The target is a DUF1934 domain-containing protein from Paenibacillus.

Target sequence: MKEASEGLTGRCRVRITLQGSTGSGSVDRTMEGELFPKGGSVYLRYQEPPESEMGDTTTTVKAAQSELRIIRHGQTPFEQTFAPGLRHYGYLQTPQGRMELETFTESLEVLSAGAEAEPGLPLLTVRWTYRLAVMGEPAGDFRLVLKAERLIE

Starting nanobody, numbered sequentially along the chain: QVKLEESGGGSVQTGGSLRLTCAASGRTSSLYLMGWFRQAPGKEREFVSGITSDLRTIGYADSVKGRFTISRDNAKNTVDLQMNSLKPEDTAIYYCAALTIEFVLSPSPDLVYWGQGTQVTVSS

All structures and binding outcomes here were computed and would need experimental confirmation.

In the I101W/P109H variant, predicted recognition of the target was poorer. In CDR3, I101 had lain along the target's G25, S26 and V27; tryptophan gave up S26 and reached T22 and F142. H109 hydrogen-bonded to target T76 but lost proline's contact with L92. Either ring may have fitted awkwardly, and the starting design remained the template.

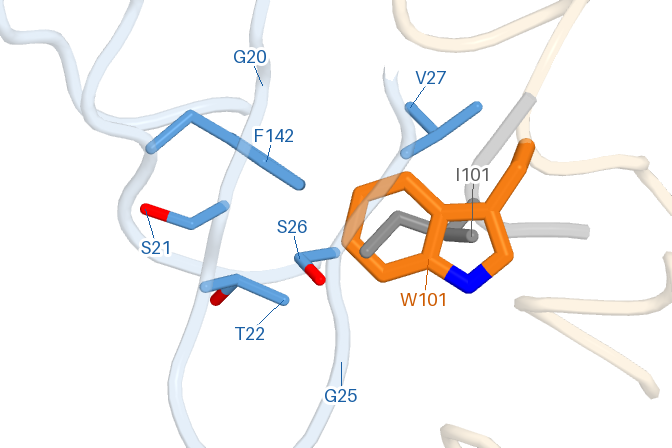
I101W beside target T22, G25, V27 and F142, with the old side chain gray, the new one orange and target residues blue. Each close-up shows one of several predicted models, with close polar atoms joined by dashes; some don't hold up in repeat predictions, and the text doesn't count them.

For the S53W/I58L/L111I candidate, we'd expect weaker binding than the template's. In CDR2, tryptophan replaced serine's hydrogen bond to target S24 with a glancing contact. L58 found target E137, and I111 in CDR3 added M54 to its contact with E53. However, the pose shifted, and binder I101 left target G25 and S26, which may have outweighed those gains.

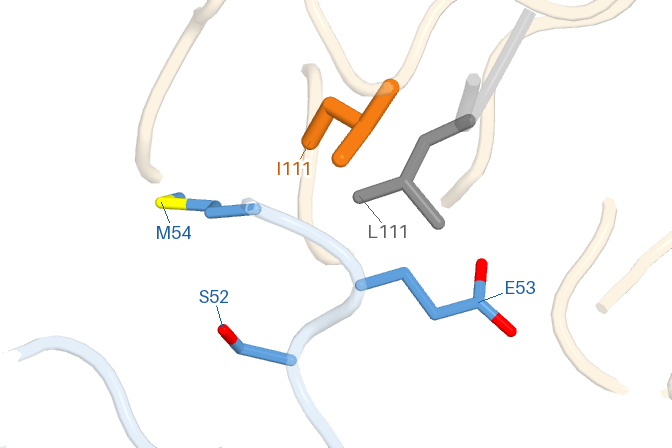
L111I with target S52, E53 and M54.

Probably, E102D/S106Q/P109W left the binder holding the target less tightly. The shorter D102 hardly reached target V27, where glutamate had rested. S106 had hydrogen-bonded to target R29 and the S52 backbone; glutamine bonded to R29, Y46 and R72 but left S52 and M54. W109 added target P95 to proline's contacts. The new interactions evidently did not compensate, and these CDR3 changes were dropped.

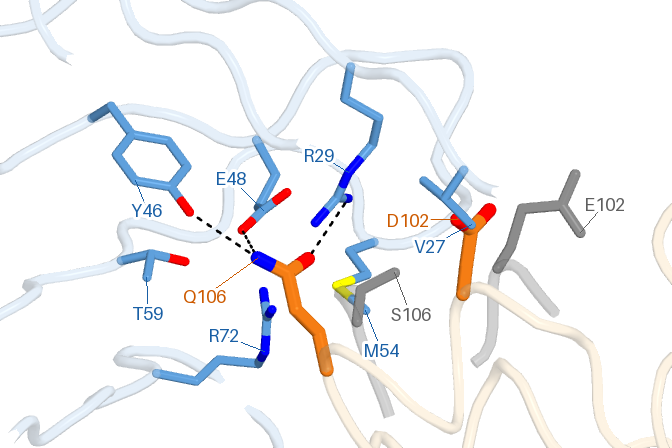
S106Q and E102D near target V27, R29, Y46 and R72.

With L33I/S106D, predicted affinity fell. Position 33 in CDR1 only grazed the target with either side chain. D106 formed salt bridges with target R29 and R72, but also sat near the negatively charged E48, while binder L105 lost target D28 and R29. Repulsion and the cost of stripping water from a carboxylate may have cancelled the attraction.

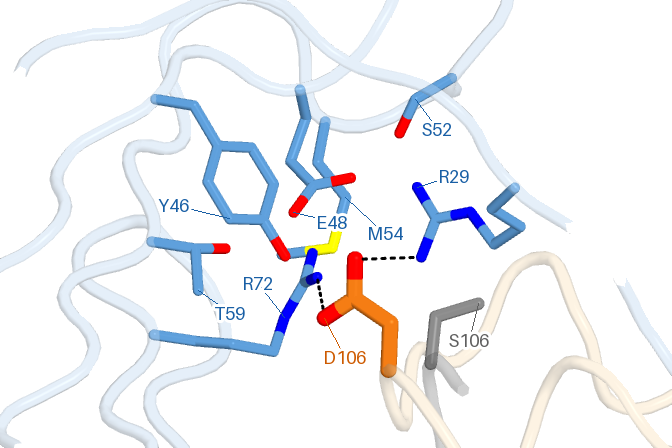
S106D among target R29, E48 and R72.

Compared with the template, S106V/P107V was computed to be negative for binding. V106 touched target R72 but could not make serine's side-chain hydrogen bonds, and binder S108 lost its bond to the target's E53 backbone. V107 kept proline's contact with target F78. Losing a hydroxyl in polar surroundings, or losing proline's rigidity, could explain the decline.

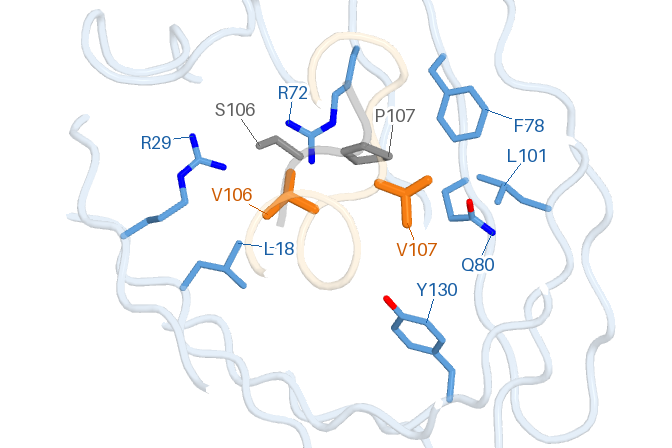
P107V and S106V near target R29, R72 and F78.

In the I101L/L105I variant, predicted recognition was essentially intact. Binder L101 covered the same target stretch, G25 to V27, as isoleucine. I105 kept target L18 and V27 and gained L144, while losing D28, R29 and a backbone hydrogen bond to R72. These nonpolar swaps seemed tolerated together, but without a gain the template stayed unchanged.

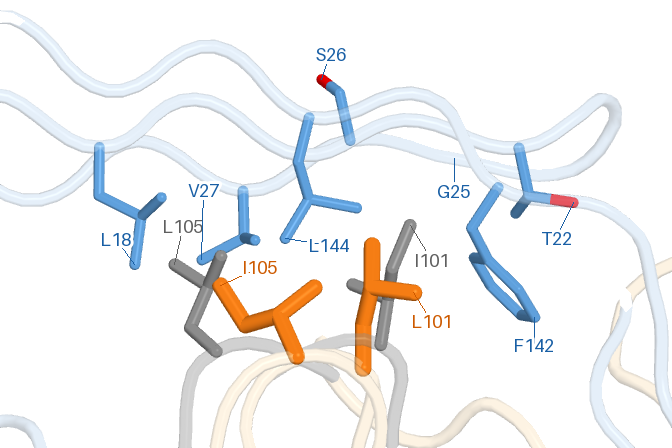
L105I and I101L with target L18, G25, S26, V27 and L144.

For Y32L/S108N, we'd expect binding to be weaker than the template's. Y32 in CDR1 had nestled against target T22, A139 and F142 and hydrogen-bonded to the A139 backbone. Leucine, lacking both ring and hydroxyl, retained only F142. N108 kept serine's bond to the target's E53 backbone and added one to that of S52, so the missing tyrosine seemed the likelier cause.

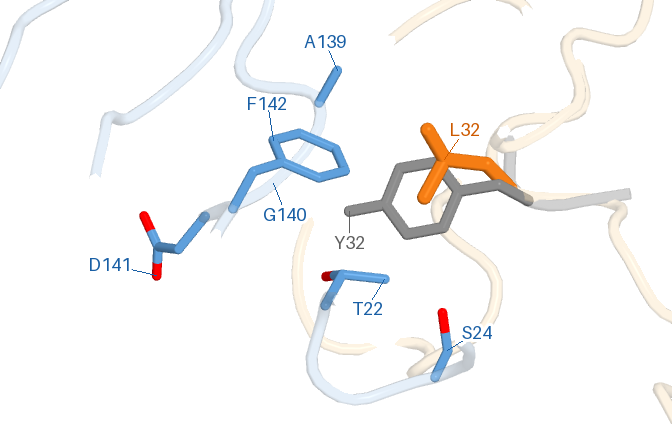
Y32L near target T22, A139 and F142.

I58L/I101L probably made the binder grip the target more tightly. I58 had made no lasting contact, whereas leucine, which branches farther from the backbone, reached target E137 and A139. Binder L101 again preserved the contacts with target G25 to V27. This pointed to position 58, although L58 had also appeared in a weaker candidate and was never tested alone. Both changes entered the template.

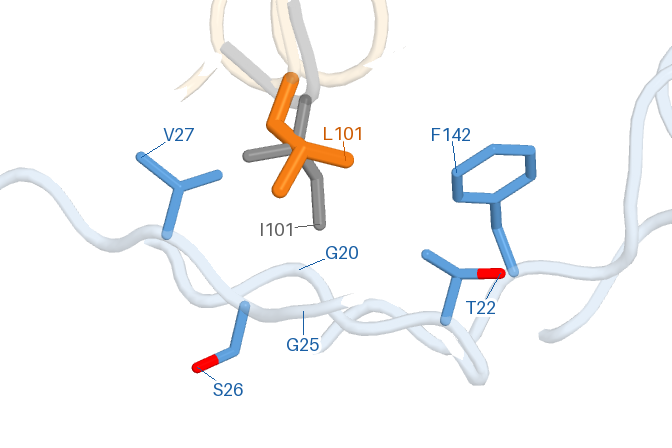
I101L along target G25, S26 and V27.

When the binder was modified through L101K/E102N, its predicted affinity fell sharply. Lysine made no stable contact where leucine had covered target G25 to V27. N102 hydrogen-bonded to target R29 and the E51 backbone but could not keep glutamate's salt bridge to R29. Binder Y32 also left target T22 and F142. Adding charge at a packing position while removing it beside an arginine plausibly hurt on both fronts.

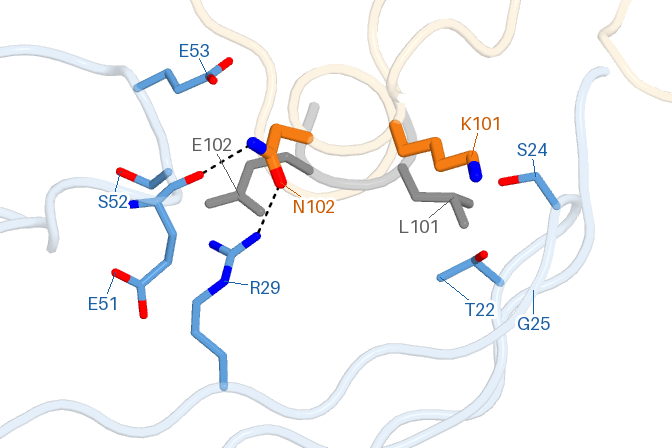
E102N and L101K near target G25, R29, E51 and S52.

The computed outcome of R27I/L99Y was strongly negative against the template. Position 27 in CDR1 went from no persistent contact to brushing target E53. In CDR3, binder L99 had touched target V134, while tyrosine lay against L92 and M99 instead. Binder S106 lost its hold on target R29 and M54. The larger ring may have disturbed the loop, though the contacts did not clearly explain so large a drop.

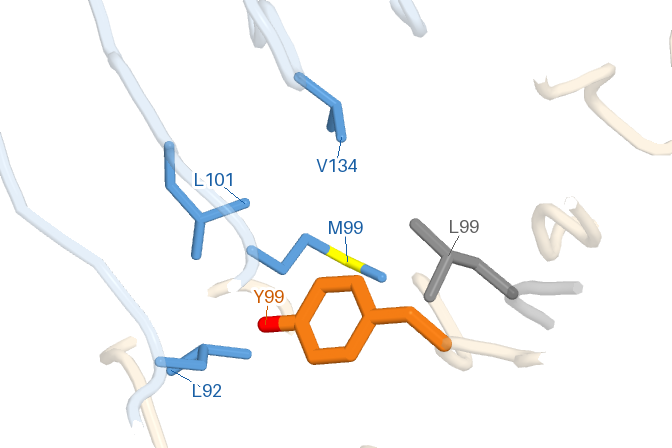
L99Y among target L92, M99, L101 and V134.

In the L33I/V104I variant, predicted recognition was better. I33 touched target V134, as leucine had in this template. In CDR3, I104 kept valine's contact with target F142 and added L132, though a backbone hydrogen bond to Y130 disappeared, as did binder E102's salt bridge. An extra carbon may have filled this hydrophobic patch more fully. Both changes were carried forward.

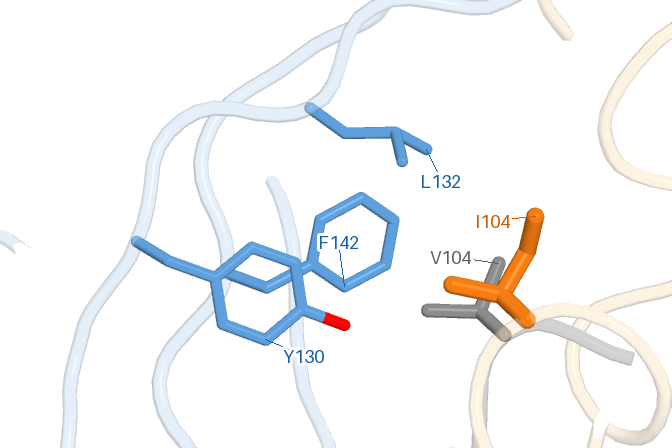
V104I beside target Y130, L132 and F142.

For D54R/L58Y/D110K, we'd expect far weaker binding than the template's. Binder D54 had skimmed target S24, L58 had sat against V134, E137 and A139, and D110 had skimmed E53 and M54. No reliable pose emerged for the candidate, so its contacts could not say whether the bulkier tyrosine or either charge reversal was responsible.

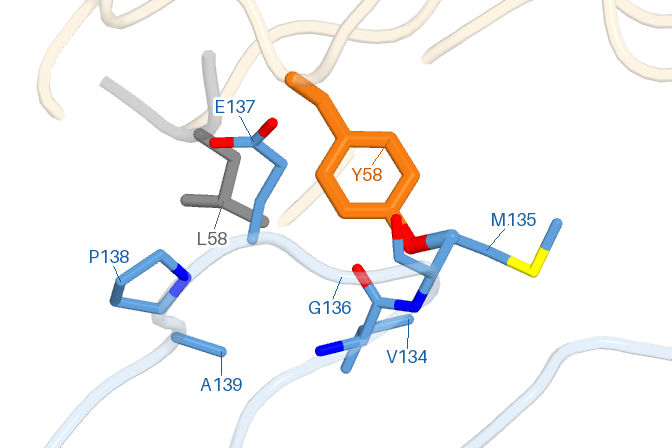
L58Y with target V134, E137 and A139.

S53W/D110H probably loosened the binder's hold. Binder S53 had no stable contact in this template, and tryptophan settled against target S24. H110 met target E53 and M54 more fully than aspartate had. Elsewhere, binder T52 and R56 lost target A139. As in the earlier candidate with W53, bulk in CDR2 may have displaced useful contacts, and neither change was kept.

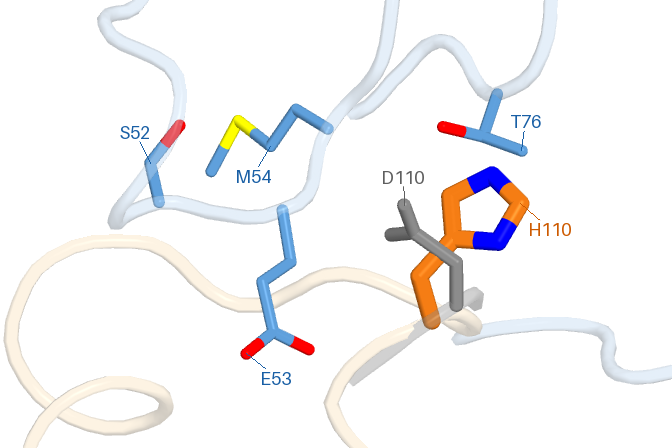
D110H near target E53 and M54.

With T100D/D110H/V112L, all in CDR3, predicted affinity rose. Position 100 made no lasting contact before or after. H110 removed a negative charge near target E53 and hydrogen-bonded to its backbone. L112 extended valine's contact with target T94 to L92 and M99, and binder E102 regained its salt bridge with R29. Better packing and charge matching were plausible reasons, but H110 had also featured in a weaker candidate, and no change was isolated. This became the template.

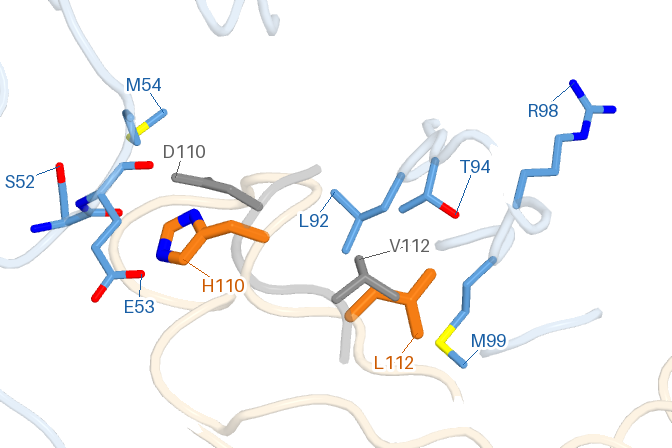
V112L and D110H with target E53, L92, T94 and M99.

Set against that template, L101Y/H110Y was computed to be negative for binding. Y101 hydrogen-bonded to target S24 but abandoned leucine's packing along G25 to V27. Y110 touched target E53 and T76 but lost histidine's backbone hydrogen bond. The result echoed that of tryptophan at binder position 101, suggesting that large rings fitted poorly there, although both had come with another change.

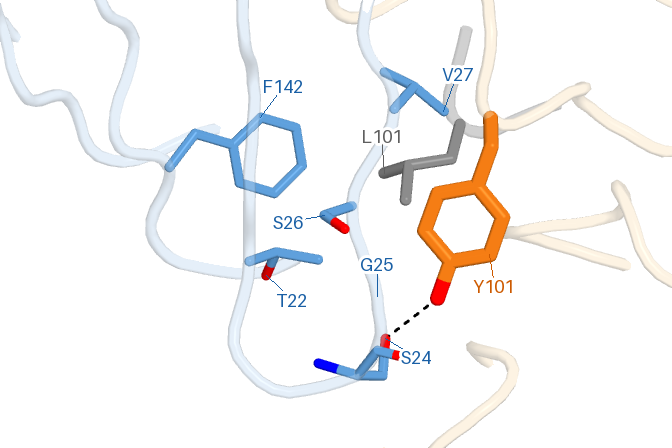
L101Y near target S24, G25, S26 and V27.

The best design overall carried L33I/I58L/T100D/I101L/V104I/D110H/V112L and was predicted to bind far better than the start, with a confidently modelled interface.

Final sequence: QVKLEESGGGSVQTGGSLRLTCAASGRTSSLYIMGWFRQAPGKEREFVSGITSDLRTLGYADSVKGRFTISRDNAKNTVDLQMNSLKPEDTAIYYCAALDLEFILSPSPHLLYWGQGTQVTVSS

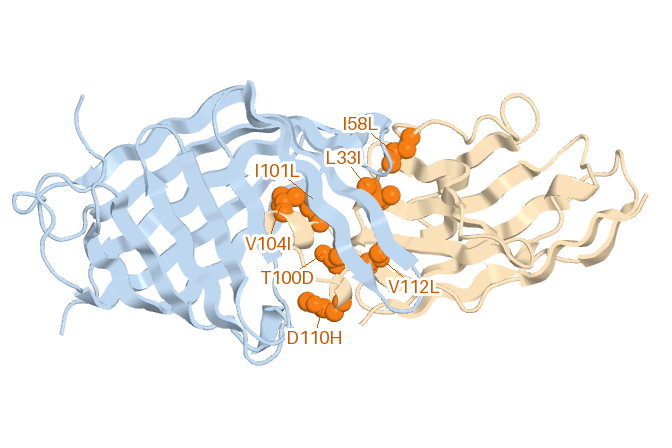
The final complex, with the target pale blue, the binder pale orange and side chains that differ from the start shown as orange spheres.

For this target, the predictions favored a largely hydrophobic CDR3 with closely matched side-chain sizes. Binder position 101 suited leucine or isoleucine along target G25 to V27. F103 lay against target L101 and L132, I104 against G20, V27 and F142, L105 against L18 and V27, P107 against F78, and L112 against L92, T94 and M99. Outside CDR3, the favored design had Y32 packing on target T22 and F142 while bonding to the A139 backbone, and I33 and L58 meeting V134. Framework F37 and F47 covered target M135, with R45 and W114 at Q96.

At the polar positions, the predictions favored glutamate at binder 102 to pair with target R29, a small serine at 106, which finally bonded to E48, and histidine at 110 beside E53. Because changes always came in groups, the warnings are tentative: predicted binding fell in candidates with large aromatics at binder 53, 58, 99, 101 or 110, lysine at 101 or 110, or replacements for Y32, E102, S106, P107 or P109. Modest aliphatic adjustments that preserved existing packing generally fared better than bulky or charged substitutions, even when those made new hydrogen bonds or salt bridges.